The starting design is a 94-residue helical minibinder set against an HMG box domain-containing protein from Oikopleura dioica.

Target sequence: MGRAKKDPNAPKRPQTAFFLFAADNRADAKKCLPEGSRVSEVAKKLGVMWKEVDAKTKEKYQSQAEENKAKYAEEMEAYRNSQAVTANDSE

Starting binder: SELSEEKIEELAEKLKDIFQDKIDKAEEKLEKKKGKEPVEELVDELAMEGHIAMYDIAEKNIEKGEEGVYEKAEKVFEKLIKKFEKKIEEVANQ

In silico complex, binder last:
């Protein structure tokens, strides 16, 4: 749920580059750790992997995050305008 | 157990939305003052630290219920944001 709170029609907040990387690489991070490792240890491993990732890969995620952020800004503007049009939903 | 792990991950995902909002506000504020390049490099570090913190907070506080997790998380996230802002000022003053 974004800043609009509880509205299923509100645009989803975009993730930063690191969060996008973490989603793609969580399984690999788990494989690097002993079985039964805590969830917070997986998060720490993802941070280490991010610091070691090559520049092209990091730039890819950073570019995607910037594109998603720009799209979100446009979607939020349209969403706010649609809220003004649907005043009869004030109940 | 598997159920406990699932609940921790679910709470961490909710915390991610909250932290992302704080990142966005801090990033926007500081980009106006310091330009995009120094802020962008440090945003990734901030996200990484917050990612670790949100899972750690959820794991340690899940027995206190969601309200307890959120209260702890707000305090930790505000500290991370202040640390980030300080780093931006240090870089900009070189």
């Amino acid at each position: 749920m974004g800043r609009a709170k509880k509205d299923p029609n509100a645009p989803k907040r975009p993730q930063t580059a690191f969060f996008l990387f973490a989603a793609d690489n969580r399984a690999d991070a788990k494989k690097c750790l002993p079985e039964g490792s805590r969830v917070s240890e997986v998060a720490k491993k993802l941070g280490v992997m991010w610091k070691e990732v090559d520049a092209k890969t990091k730039e890819k995620y950073q570019s995607q995050a910037e594109e998603n952020k720009a799209k979100y800004a446009e979607e939020m503007e349209a969403y706010r305008n649609s809220q003004a049009v649907t005043a009869n939903d004030s109940e | 157990s598997e159920l406990s792990e699932e609940k921790i991950e679910e709470l961490a995902e909710k915390l991610k939305d909250i932290f992302q909002d704080k990142i966005d506000k801090a990033e926007e504020k500081l980009e106006k003052k310091k330009g995009k390049e120094p802020v962008e490099e440090l945003v990734d570090e901030l996200a990484m630290e917050g990612h670790i913190a949100m899972y750690d907070i959820a794991e340690k506080n899940i027995e206190k219920g969601e309200e307890g997790v959120y209260e702890k998380a707000e305090k930790v996230f505000e500290k991370l944001i202040k640390k980030f802002e300080k780093k931006i000022e240090e870089v900009a003053n070189q």

The binder's helix 1 runs along the target's R13 to T16 loop, forming salt bridges with target R13, R26 and K69. Helix 2 covers the target's F18, F19, A43 and W50 and reaches its R38 to S40 stretch. All structures and binding outcomes here are computed, not measured.

Each round mutates the parent sequence, meaning the best design so far. Mutated residues always belong to the binder, and the residues they contact to the target.

## Round 1

What do E27L, E31I, K36A and E59N do together? E27 pairs with K69, while E59 pairs with R38 and hydrogen-bonds to V39 and S40. E31 and K36 make little or no contact.

Prediction: The variant is a poorer predicted binder. L27 makes no contact, and N59 keeps only a hydrogen bond to R38. Losing salt bridges to this basic target is a likely cause.

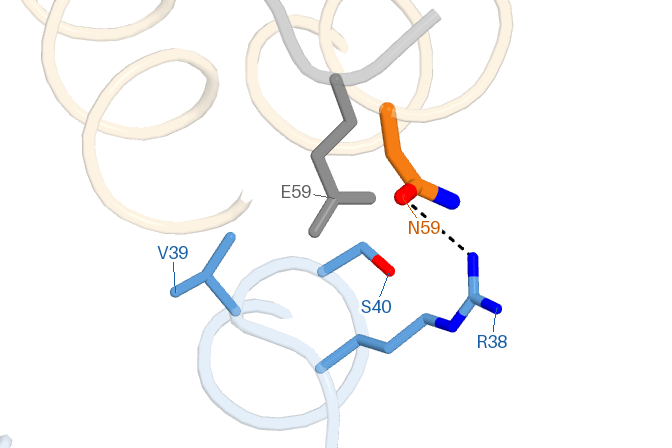
E59N near target R38, V39 and S40, with the old side chain gray, the new one orange and target residues blue. These views use one predicted model apiece and draw its polar contacts as dashes; the text follows the consensus of the predictions, so the two can differ.

## Round 2

How do K16A, Q20H, E27G and M48E fare? K16 rests on Q15 and F19, Q20 lines the R13 to T16 loop, E27 pairs with K69, and M48 lies against F18, G47, W50 and K51.

Prediction: This set scores below the parent sequence. A16 and G27 lose contact, H20 only grazes the loop, and E48 retains just F18. A looser helix 1 or a charge beside an aromatic ring could be responsible.

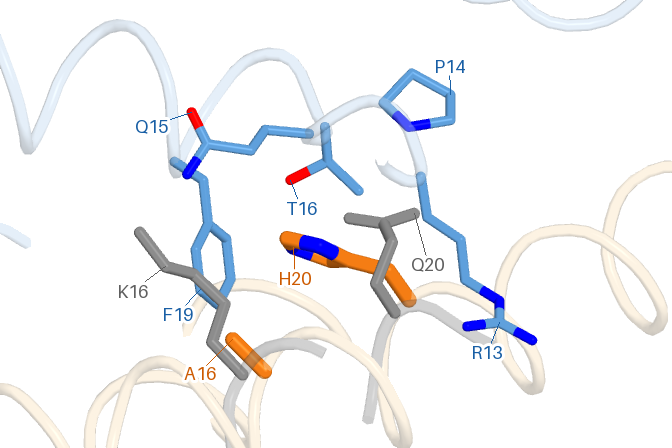
Q20H and K16A by target R13 to T16 and F19.

## Round 3

I23 sits against T16. What happens with I23L?

Prediction: The score is essentially unchanged. L23 leaves T16 and binder Q20 loosens on the loop, but binder K16 gains a hydrogen bond to Q15, perhaps compensating.

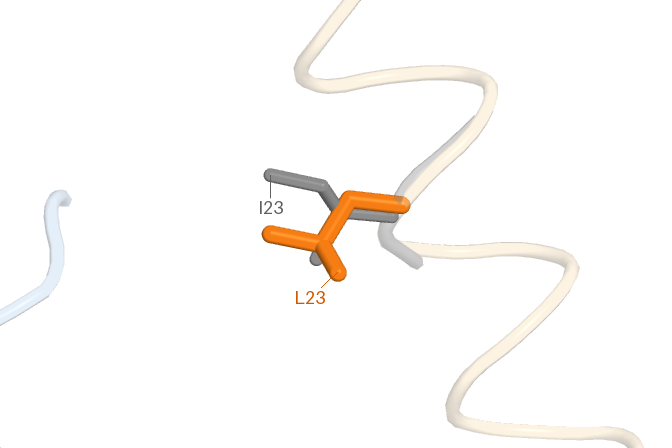
I23L, with the old binder laid onto the new pose and no target residue close enough to draw.

## Round 4

D24 forms a salt bridge with R13, and E40 lies near the similarly charged E66. What follows from D24S with E40F?

Prediction: The pair is computed to be favorable and enters the parent sequence. S24 rests on R13 and F40 on E66, while binder E28 and E31 gain salt bridges to R13 and K69. The rearranged charge pairs may help, though neither mutation can be credited alone.

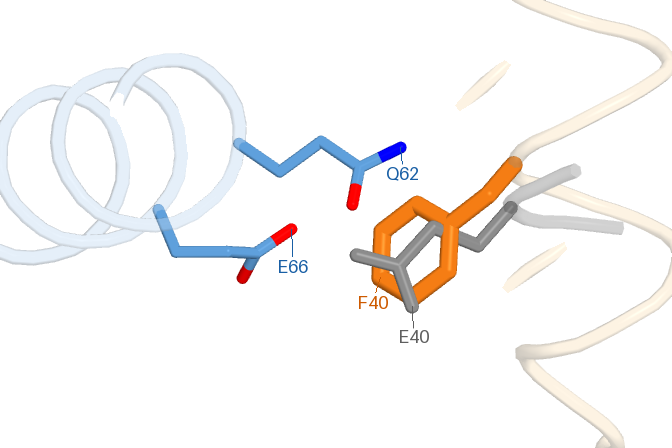
E40F beside target Q62 and E66.

## Round 5

What about K16Q, F40D, E67K and E74Q? K16 touches F19 and F40 touches E66; the other two have no lasting contact.

Prediction: The variant scores level with the parent sequence. Q16 still meets F19, and D40 returns a negative charge to the vicinity of E66, suggesting that this repulsion matters little.

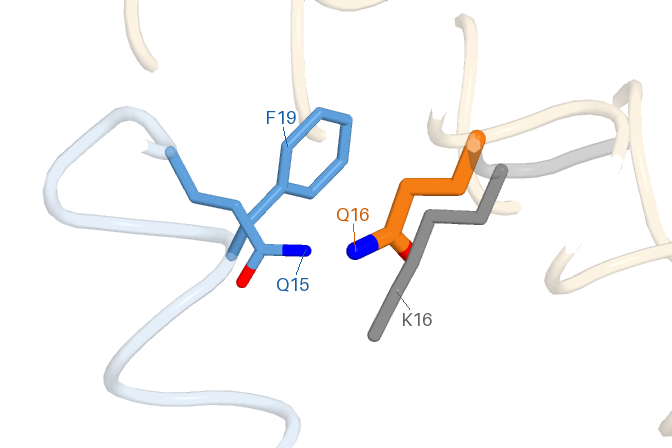
K16Q with target Q15 and F19.

## Round 6

D21 pairs with R13, and H51 nestles among F18, F19, A43 and L46. How does the binder respond to D21Q and H51V?

Prediction: It scores below the parent sequence. Q21 only brushes R13, and V51 reaches just the phenylalanines. The lost salt bridge is a plausible cause, possibly compounded by thinner packing.

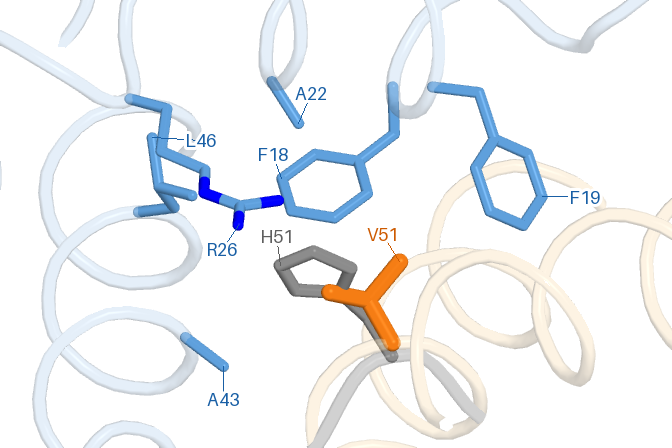
H51V among target F18, F19, A43 and L46.

## Round 7

What is the effect of I8G, K16L, Q20S and I23Y? I8 touches V39, K16 touches F19, Q20 hydrogen-bonds to the backbone of P14 and T16, and I23 meets T16 and F19.

Prediction: The result is a far poorer predicted binder. L16 holds on to F19, but G8 loses V39, and S20 and Y23 scarcely reach the loop. Helix 1 probably loses its fit at several points, and glycine may also destabilize it.

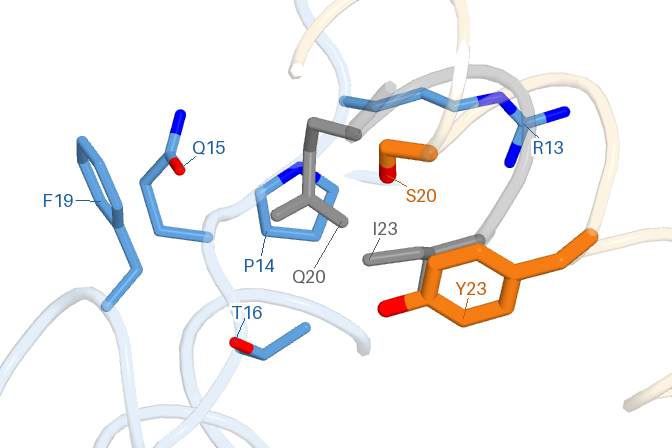
Q20S and I23Y near target R13 to T16 and F19.

## Round 8

I23 contacts T16 and F19. What does I23M do?

Prediction: It is computed to be neutral. M23 keeps T16 but not F19. Together with leucine earlier, this suggests the site accepts various aliphatic side chains.

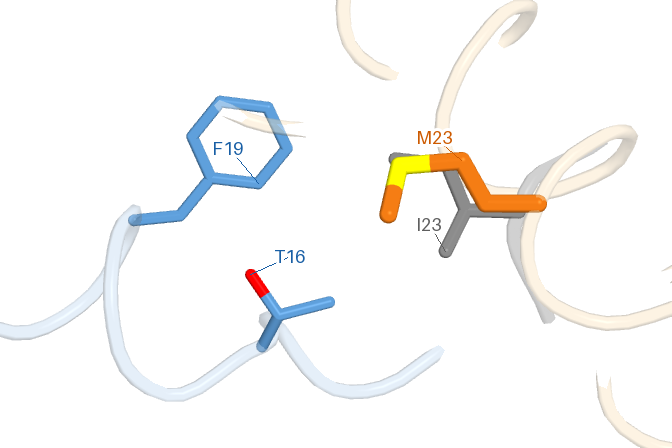
I23M next to target T16 and F19.

## Round 9

Where do E5L, K36W, V43A and Y55G lead? E5 touches V39, K36 has no steady partner and V43 grazes T16. Y55 hydrogen-bonds to R26 and covers V39, S40 and A43.

Prediction: The combination is computed to be unfavorable. L5 shifts to G36, W36 and A43 have no partner, and G55 hardly touches the target. Removing the broad tyrosine ring is the likeliest explanation, though it is not isolated.

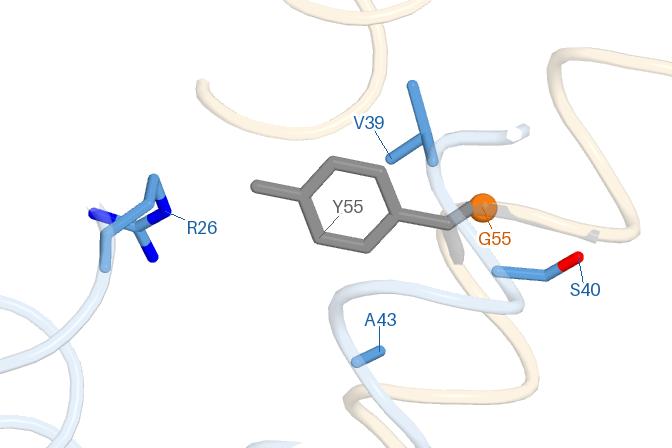
Y55G opposite target R26, V39, S40 and A43.

## Round 10

H51 contacts F18, F19, A43 and L46, and I52 lies on A43 and K44. What comes of H51T with I52V?

Prediction: The pair scores about the same as the parent sequence. T51 retains only F18, V52 keeps its partners, and binder D44 gains hydrogen bonds to T16 and A17. Gains and losses may cancel.

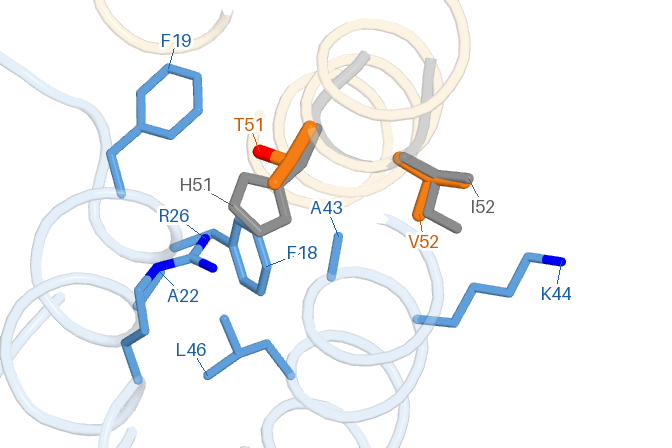
H51T and I52V with target F18, F19, A43, K44 and L46.

## Round 11

F40 leans on E66. How does F40A compare?

Prediction: The mutant is an equally good predicted binder, although A40 has no steady contact. The ring appears dispensable, which hints that D24S mattered in round 4.

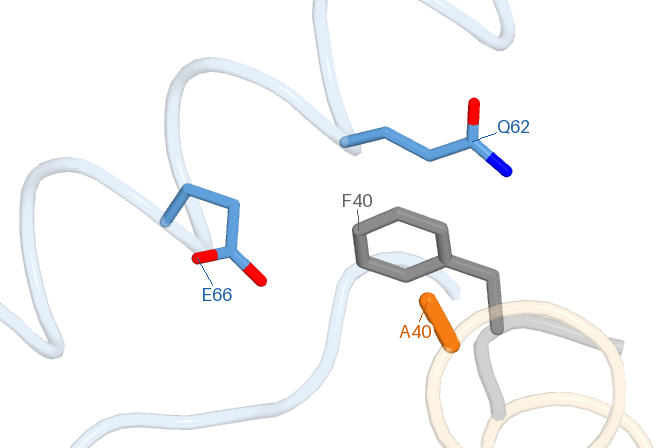
F40A near target Q62 and E66.

## Round 12

K25 grazes R13, while Y55 spans R26, V39, S40 and A43. What do K25R and Y55D bring?

Prediction: The variant scores far below the parent sequence. R25 presses against the positive R13, and D55 loses R26 while staying on V39, S40 and A43. Charge repulsion or a carboxylate on a largely nonpolar patch could explain it.

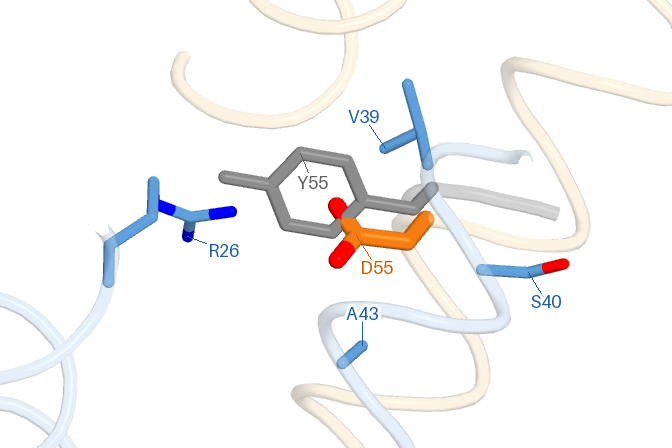
D55, introduced by Y55D, with target R26, V39, S40 and A43.

## Round 13

What does K25R do alone, replacing the lysine that skims R13?

Prediction: It is computed to make little difference, even with R25 near the charge of R13. This points to Y55D as the main cause of the previous drop.

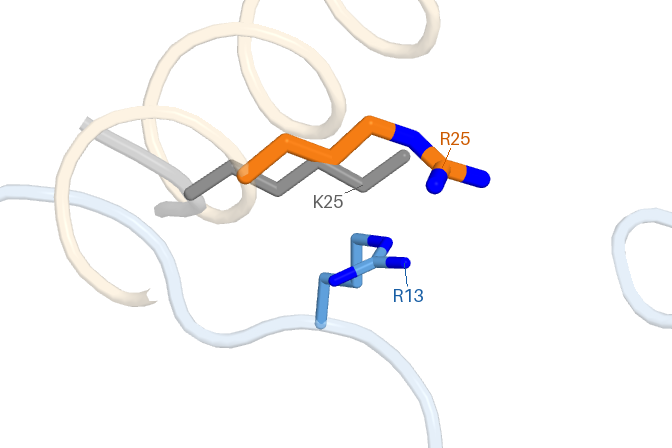
K25R beside target R13.

## Round 14

I52 rests on A43 and K44. How does I52V perform by itself?

Prediction: It gives a better predicted binder and joins the parent sequence. V52 keeps the same partners, while binder D44 trades its hydrogen bond to W50 for bonds to T16 and the backbone of A17 and F18. The smaller side chain may let helix 2 settle differently. In round 10, H51T may have masked this gain.

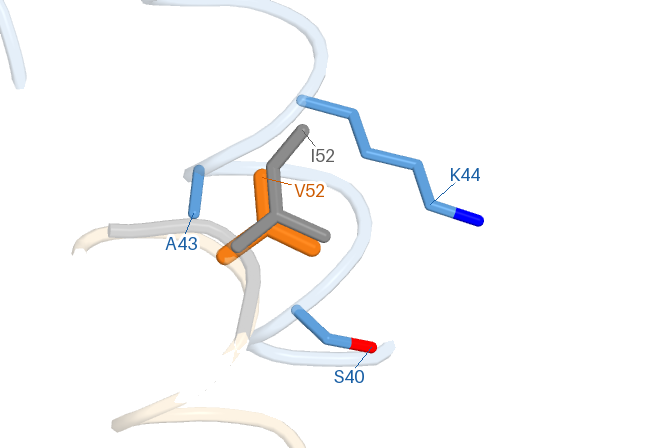
I52V against target S40, A43 and K44.

## Round 15

What results from S24G, M48A, E78D and I88V? S24 touches R13, and M48 contacts F18, G47, W50 and K51. E78 and I88, in helix 3, have no target partner.

Prediction: This design scores above the parent sequence and replaces it. G24 barely reaches R13 and A48 keeps only F18, while binder D21 gains a salt bridge to K6 and binder D44 packs against A17. Less bulk may permit a closer fit, but individual contributions are unknown.

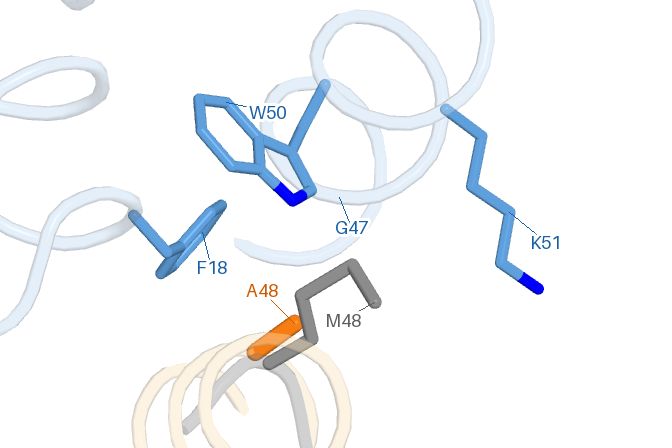
M48A facing target F18, G47, W50 and K51.

## Round 16

Q20 lies on Q15 and F19, and H51 on F18, F19, A43 and L46. What happens with Q20K and H51T?

Prediction: The score holds steady. K20 keeps its partners and adds a hydrogen bond to the R13 backbone, possibly offsetting T51, which again touches only F18.

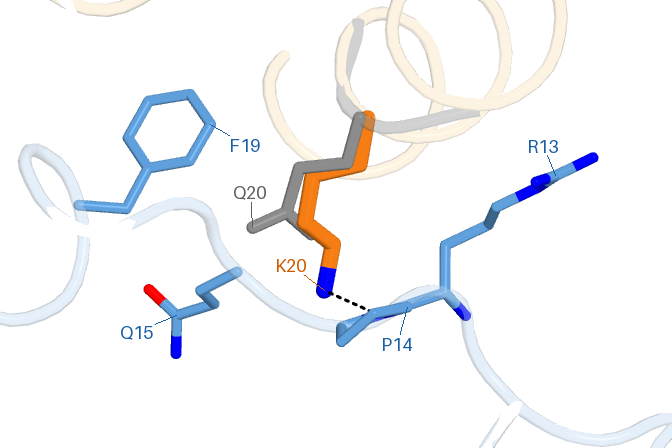
Q20K along target R13, P14, Q15 and F19.

## Round 17

How do D17N, G24S, D56R and E71D affect the design? D17 pairs with K12, G24 and D56 skim R13 and S40 respectively, and E71 has no partner.

Prediction: The set is computed to be roughly neutral. N17 loses K12, R56 approaches the positive K44, and binder salt bridges to K6 and from E28 to R13 disappear. The contacts do not explain why this costs so little.

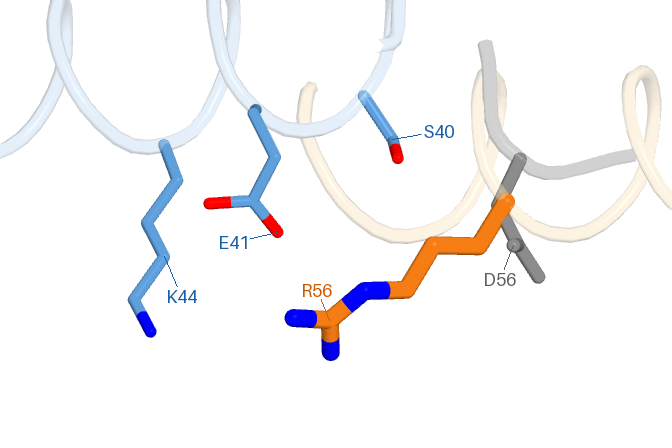
D56R near target S40, E41 and K44.

## Round 18

E5 pairs with K30 and touches V39. D44 hydrogen-bonds to T16 and the backbone of A17 and F18, and rests on W50. What do E5K and D44N change?

Prediction: The variant is neither a better nor a poorer predicted binder. K5 swaps K30 for the S37 backbone. N44 keeps the backbone bonds and exchanges T16 for Q62, suggesting that hydrogen bonding matters more here than charge.

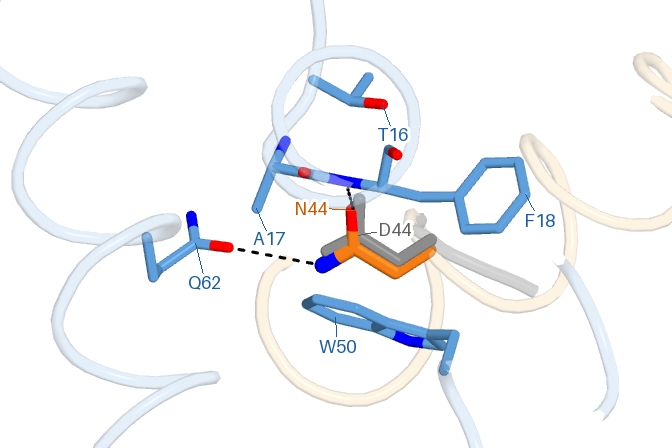
D44N among target T16, A17, F18, W50 and Q62.

## Round 19

D44 hydrogen-bonds to T16, A17 and F18, whereas E71 has no target contact. What is the outcome of D44M with E71S?

Prediction: The pair scores below the parent sequence. M44 fits against A17, F18 and W50 but forms no hydrogen bonds there. Leaving the target's backbone without a polar partner is the probable cost.

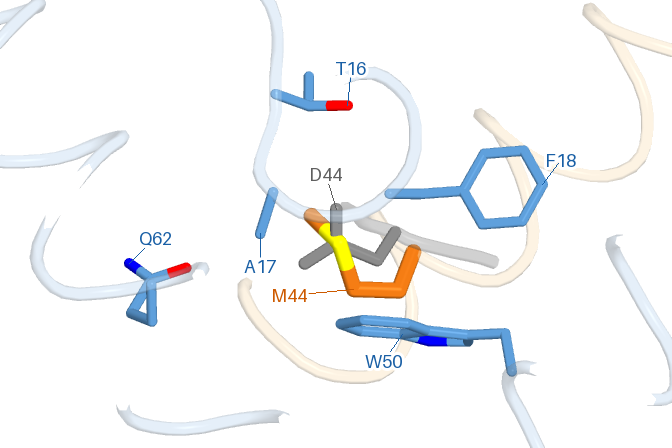
D44M with target T16, A17, F18, W50 and Q62.

## What the target wants

The best design comes from round 15 and carries D24G, E40F, M48A, I52V, E78D and I88V. It is a far better predicted binder than the start, with a confidently modelled interface.

Final binder: SELSEEKIEELAEKLKDIFQDKIGKAEEKLEKKKGKEPVFELVDELAAEGHVAMYDIAEKNIEKGEEGVYEKAEKVFDKLIKKFEKKVEEVANQ

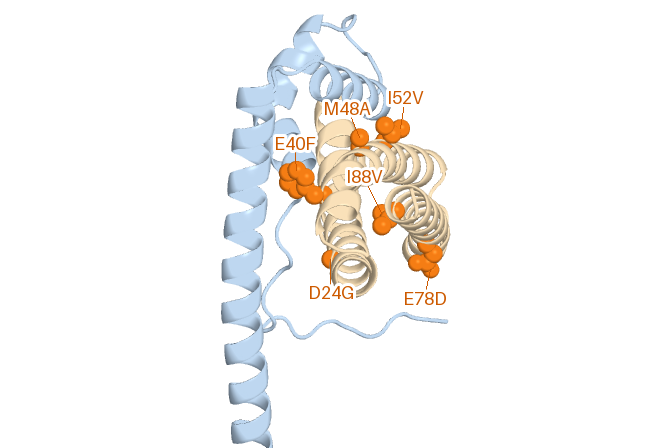
The final complex, with the target pale blue, the binder pale orange and side chains that differ from the start as orange spheres.

The predictions favor a binder whose helix 2 carries tyrosine at 55, over target R26, V39 and S40, and a short hydrogen-bond acceptor, aspartate or asparagine, at 44, facing the target's A17 and F18 backbone. Valine is preferred to isoleucine at binder position 52. Alanine at 48 and histidine at 51 suit the patch around target F18, although alanine's benefit is not isolated and threonine can be tolerated at 51.

Around this core, the predictions favor acidic binder residues at 21, 27 and 59, facing target R13, K69 and R38, and a long polar side chain at 20, all on evidence from combined mutations. Binder position 23 accepts several aliphatic residues, 24 does well when small, and 40 is permissive.

The changes associated with poorer predicted binding, and so best avoided, are aspartate or glycine at binder position 55, a nonpolar residue at 44, and stripping several helix 1 contacts at once.